# Shaping a nanobody against a DUF721 protein

The target was the DUF721 domain-containing protein from a Marinimicrobia bacterium.

Target sequence: MSDYLKGTNFKKIKAAINISTAWKNIVGKTIAKNTEIQNFKNGKVTVKTVNPIWRNELIFQKEDLLNRLKKEEPELNIKEIEFR

Starting nanobody, numbered sequentially along the chain: DVQLVESGGGLVQAGGSLRLSCAASGFTSGPYVMYWGRQAPGKGREWVSGISSGGGSTAYASSVKGRFTISRDNAKNTLYLQMNNLKPEDTALYYCVKVPIEVRPGGEIWLEGVYWGQGTQVTVSS

In silico complex, binder last:
Amino acid sequence: MSDYLKGTNFKKIKAAINISTAWKNIVGKTIAKNTEIQNFKNGKVTVKTVNPIWRNELIFQKEDLLNRLKKEEPELNIKEIEFR
Amino acid sequence: DVQLVESGGGLVQAGGSLRLSCAASGFTSGPYVMYWGRQAPGKGREWVSGISSGGGSTAYASSVKGRFTISRDNAKNTLYLQMNNLKPEDTALYYCVKVPIEVRPGGEIWLEGVYWGQGTQVTVSS
């Protein structure tokens, strides 16, 4: 399927990888080990958590984590974080 | 767990060639994209090349296009980078990245992890 592998798809995946690196730097090893950056689209970062306990913990920190991601990756125009 | 081990780096004269390998271990139940990146001393990381899960599509940074060729052997779970006409500017730590993916309805791609190798050093002398 060429759509999946067009230059845009490689660029989107690279952006998500860069966000994954920034995330690890921001939250540290323990949180990073229990989370996974899954998607970046239309300014929204989707973060999977390993269980509802981690999801609820990170939701309480959402505003702070979003601001720190924006600071780490200003060129990506990150607007929102969703925790799953 | 997924483990990535790069090899094939070394010291080479400008104009020379090297072939890097990245041996992947650990189970991945679905498709995954692979990348080569590099980091020169005192500089940020640079994406070099990427390859689709089946190997049918590739992408290259403009600085290496025409000189580097990415490939993969899925039977051996090994990623390759053939580097020709090497220049001093290619000196860097080269690392592979494995990105398992999920293809959702409509062809949308979601990441199911990002795994990094430790890298192999390439040094190109004048």

All structures and effects on binding were computed predictions, not measurements.

## CDR2 and CDR3 at the target surface

With Ser57Asp/Glu112Gln engineered in, the nanobody was predicted to be a looser partner. In CDR2, Ser57 had rested on target Phe10, whereas Asp57 lay against target Leu5; binder position 112 stayed peripheral. Binder Tyr35 also lost its hold on target Phe10 and Ile13, a possible cause that could not be traced to either edit alone.

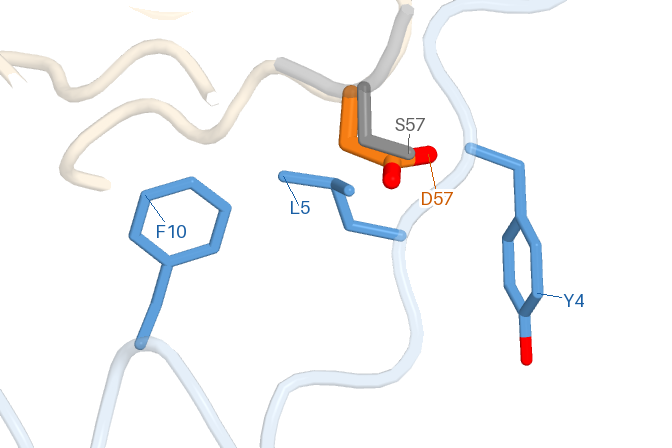
Ser57Asp, with the old side chain gray, the new one orange and target Tyr4, Leu5 and Phe10 blue. These views use one predicted model apiece and draw its polar contacts as dashes; the text follows the consensus of the predictions, so the two can differ.

With Glu108Phe/Gly113Arg, the binder was expected to grip far worse, and it could not be placed reliably. In CDR3, Glu108 had formed salt bridges with target Lys12 and Lys41, and the Gly113 backbone had hydrogen-bonded to target Glu36. Lost charge pairing, added bulk or both may have been responsible.

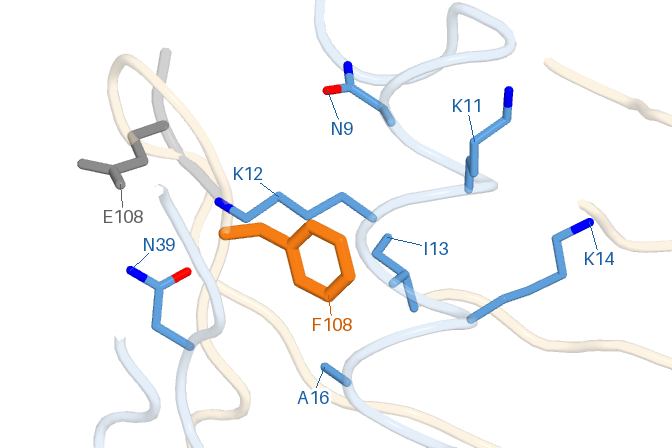
Glu108Phe laid onto the earlier pose, near target Lys12, Ile13 and Asn39.

## Around the target's Phe10 and Ile17

When Tyr35Val was introduced into CDR1, predicted binding improved, and this mutant became the incumbent. Tyrosine had spanned target Phe10, Ile13, Lys14 and Ile17, hydrogen-bonding to the Phe10 backbone; valine touched only Ile17. Binder Val97 now reached that isoleucine too, and binder Val114 and Trp116 met target Ser20, suggesting that a smaller side chain let the target helix settle more favorably.

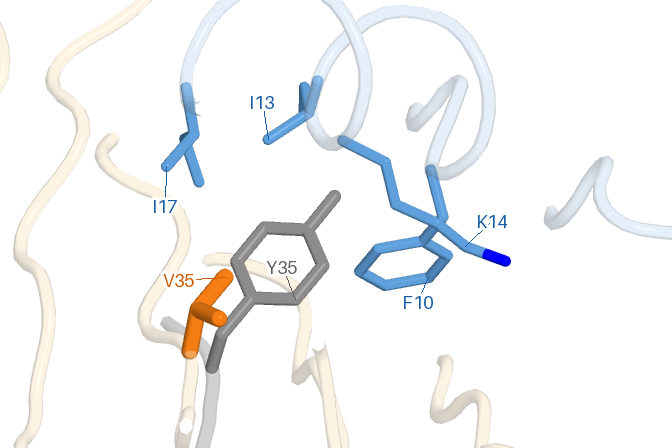
Tyr35Val beside target Phe10, Ile13, Lys14 and Ile17.

Ser57Lys made an essentially unchanged partner in the predictions and was not kept. The serine, by now against target Leu5, gave way to a lysine lying on target Phe10, apparently an even trade.

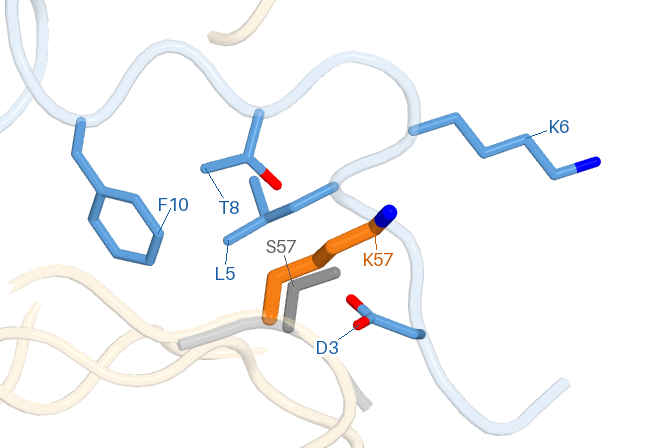
Ser57Lys with target Asp3, Leu5 and Phe10.

With Ile109Pro in CDR3, the modelled grip was far worse, and no dependable binding mode emerged. Ile109 had leaned on target Asn9 and made a backbone hydrogen bond to target Lys12. Proline lacks an amide hydrogen and restricts the backbone, so it probably disrupted that arrangement.

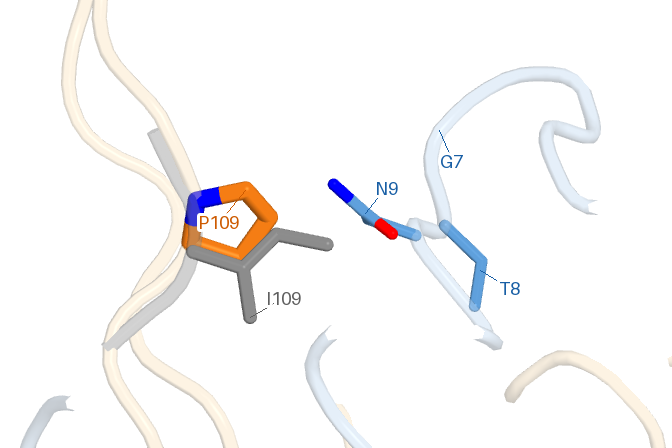
Ile109Pro overlaid on the earlier pose, near target Gly7, Thr8 and Asn9.

When Val35Trp/Glu112Asn entered the incumbent, computed binding declined. Tryptophan covered the same target helix residues that tyrosine had, while Asn112 only grazed target Glu36 and Gln38. Binder Ala59 parted from target Phe10, and binder Trp116 from target Lys24. This fitted a preference for a small residue at binder position 35, although the second edit may have contributed.

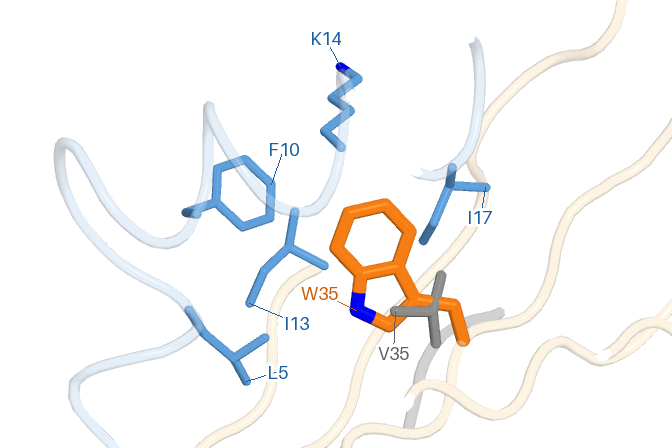
Val35Trp among target Leu5, Phe10, Ile13, Lys14 and Ile17.

## The Glu36 strand and the Leu5–Phe10 patch of the target

Gly113Met was predicted to make a far looser partner. The glycine backbone had hydrogen-bonded to target Glu36, but the mutant's position was too uncertain to read contacts from. Glycine permits backbone shapes that other residues resist, which may have mattered in this stretch of CDR3.

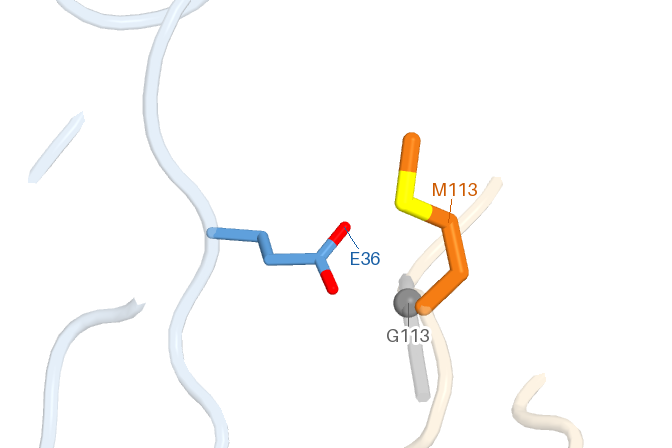
Gly113Met next to target Glu36.

With Glu112Asp, the binder gripped worse in the model. Glu112 had sat near the like charge of target Glu36, whereas aspartate brushed target Phe40, Lys41 and Asn42. Binder Gly113 lost its hydrogen bond and the packing on target Ser20 disappeared, so a shifted pose seemingly outweighed any relief from repulsion.

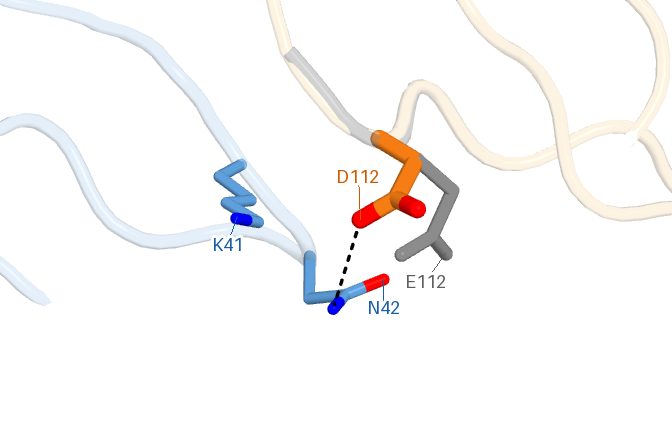
Glu112Asp near target Lys41 and Asn42, with the old binder laid onto the new pose.

When Gly50Ser was introduced into CDR2, predicted binding fell. Serine pressed against target Phe10, which glycine had scarcely reached, but binder Val114 left target Ser20. Placing a hydroxyl against a nonpolar patch may have cost more than the contact returned.

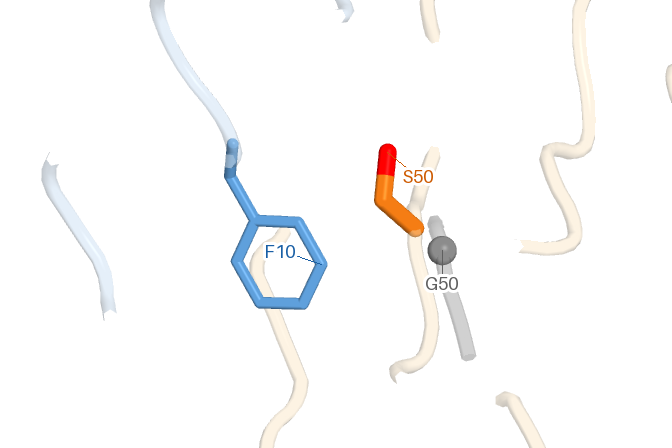
Gly50Ser beside target Phe10.

Gly113Tyr gave the target a looser partner by computation. Packing against target Glu36 replaced the backbone hydrogen bond, while binder Val97 and Val114 lost target Ile17 and Ser20, respectively. Tyrosine did less harm than methionine, so size alone did not explain this position.

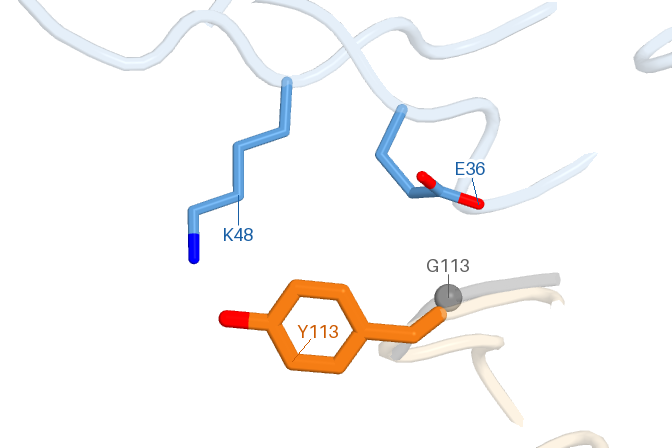
Gly113Tyr with target Glu36 and Lys48.

With Ser57Trp, the expected grip weakened. The indole covered target Phe10 as well as Leu5, which serine had already touched, but binder Trp116 separated from target Lys24. Extra local packing may have come at the expense of fit elsewhere.

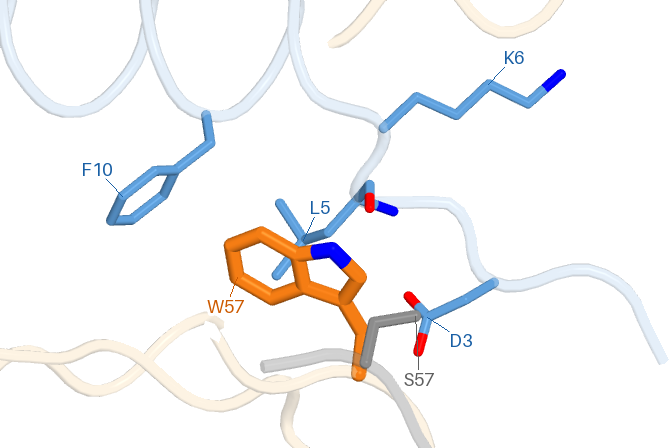
Ser57Trp near target Asp3, Leu5, Lys6 and Phe10.

## The target's N-terminal loop and adjoining helix

When Ile51Leu/Val103Glu was introduced, modelled binding improved, and both edits joined Tyr35Val in the incumbent. Val103 in CDR3 had lacked a steady partner, whereas Glu103 lay against target Tyr4 and hydrogen-bonded to it. Binder Pro31 and Val33 also closed on that tyrosine, and binder Arg45 paired with target Glu73, although binder Gly113 lost its hydrogen bond. Leu51, like the isoleucine, hardly met the target. Glu103 offered the more visible explanation, but neither edit was tested alone.

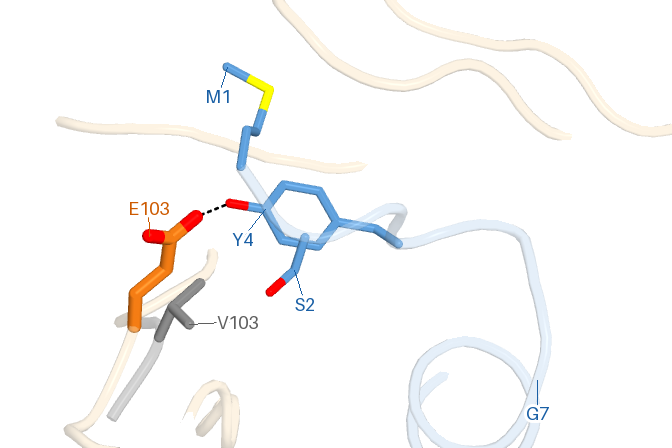
Val103Glu with target Met1, Ser2, Tyr4 and Gly7.

Val99Asp in CDR3 yielded a far looser predicted partner, with no trustworthy placement. Valine had nestled against target Ile17. Burying a carboxylate on this hydrophobic helix face would probably strip away its water with little compensation.

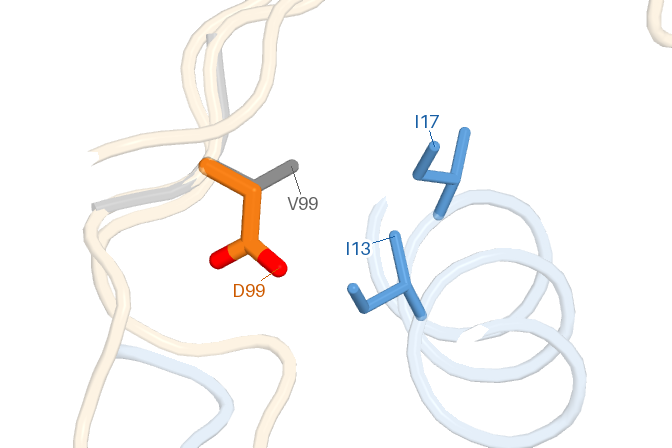
Val99Asp superimposed on the earlier pose, by target Ile13 and Ile17.

With Ser57Phe, the computed grip was worse. In this incumbent, serine had hydrogen-bonded to target Asp3; phenylalanine exchanged that bond for packing on target Leu5 and Phe10. Binder Ser52 and Ser53 gained contact with target Tyr4, but binder Ile101 lost target Ile13 and the salt bridge to target Glu73 opened. Again, an aromatic ring here seemed to disturb the wider fit.

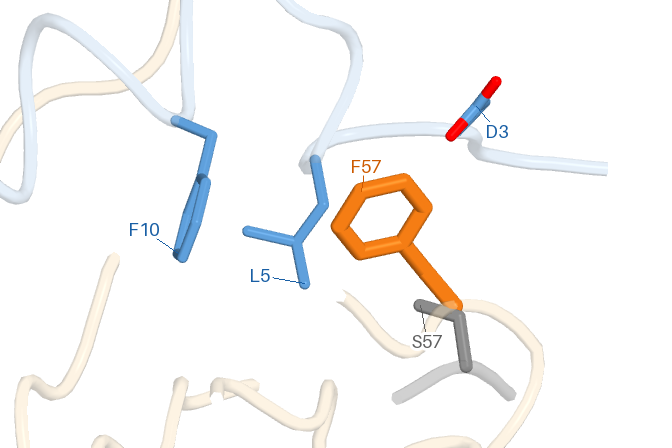
Ser57Phe beside target Asp3, Leu5 and Phe10.

## The target's Gln38 strand and hydrophobic face

When Val97Arg/Leu111Glu was introduced into CDR3, predicted binding declined sharply, leaving no credible complex. Val97 had touched target Ile17, and Leu111 had lain on target Gln38, pairing with it backbone to backbone. Both edits put charge where nonpolar side chains had packed, and either could have been responsible.

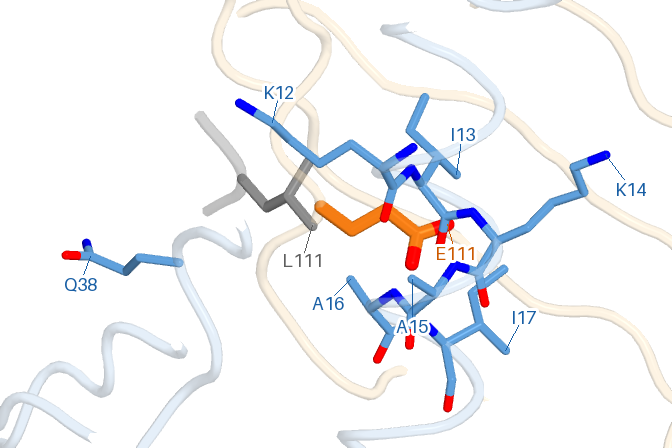
Leu111Glu laid onto the earlier pose, near target Ile13, Ala16, Ile17 and Gln38.

With Glu112Lys/Gly113Ile engineered in, the target was expected to find a far looser partner, and the pose was unresolved. Both original residues had only skimmed the strand around target Glu36, so lost contacts explained little. The result echoed the other replacements of binder Gly113, though the charge reversal was not tested separately.

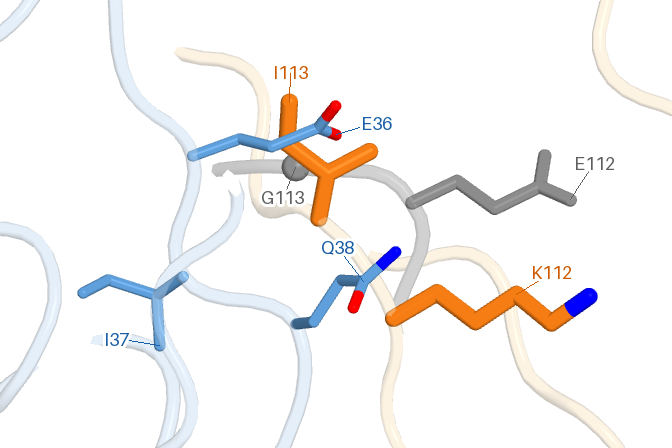
Glu112Lys/Gly113Ile alongside target Glu36, Ile37 and Gln38.

With Gly50Ala, the binder was predicted to grip better, and the edit was kept. Glycine had hardly reached target Leu5, whereas the new methyl group met both Leu5 and Phe10 of the target, apparently outweighing the loss of binder Arg45's salt bridge. The contrast with serine suggested a small nonpolar space, although serine had been tried in an earlier incumbent.

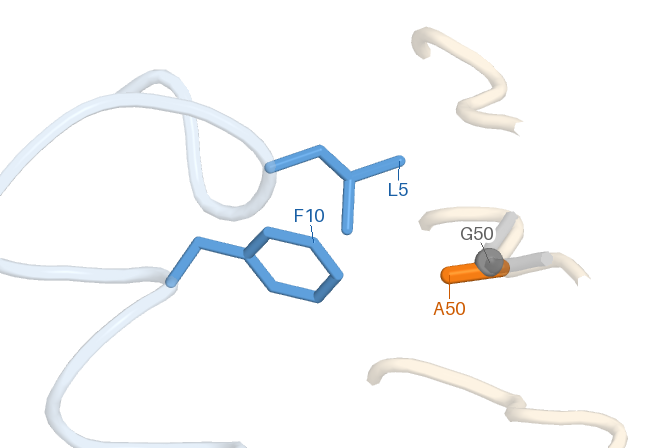
Gly50Ala with target Leu5 and Phe10.

## The whole interface

The best design overall carried Tyr35Val/Gly50Ala/Ile51Leu/Val103Glu. It was predicted to bind far better than the starting nanobody, with a confidently modelled interface.

Final sequence: DVQLVESGGGLVQAGGSLRLSCAASGFTSGPYVMVWGRQAPGKGREWVSALSSGGGSTAYASSVKGRFTISRDNAKNTLYLQMNNLKPEDTALYYCVKVPIEERPGGEIWLEGVYWGQGTQVTVSS

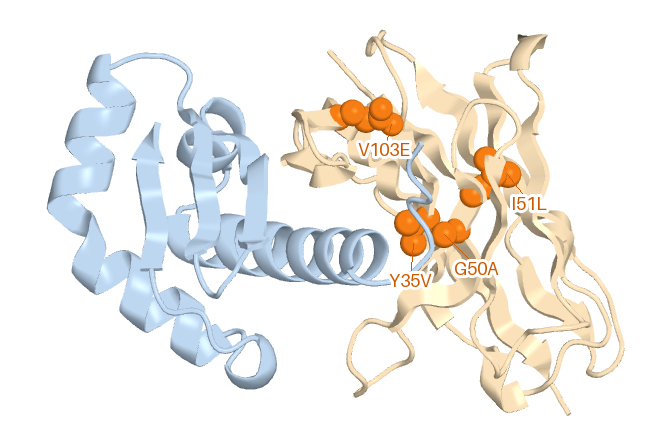
The final complex, with the target pale blue, the binder pale orange and the side chains that differ from the start as orange spheres.

The predictions favored compact nonpolar side chains against the target's hydrophobic face: valines at binder positions 35, 97 and 99 around target Ile17, and alanine at 50 against target Leu5 and Phe10. On the target's N-terminal loop, they favored a design that surrounded Tyr4 with binder Pro31, Val33, Ile101 and a hydrogen-bonding Glu103, which arrived together with Leu51. Serine at binder position 57 supplied a polar partner for target Asp3.

Further along CDR3, the favored design retained Glu108 opposite target Lys41, Ile109 against the helix, Trp110 on the strands, Leu111 paired with target Gln38, and glutamate and glycine at binder positions 112 and 113. The predictions argued against charge at the binder's hydrophobic contacts, aromatic rings at 35 or 57, a hydroxyl at 50, proline at 109 and every tested replacement of Gly113.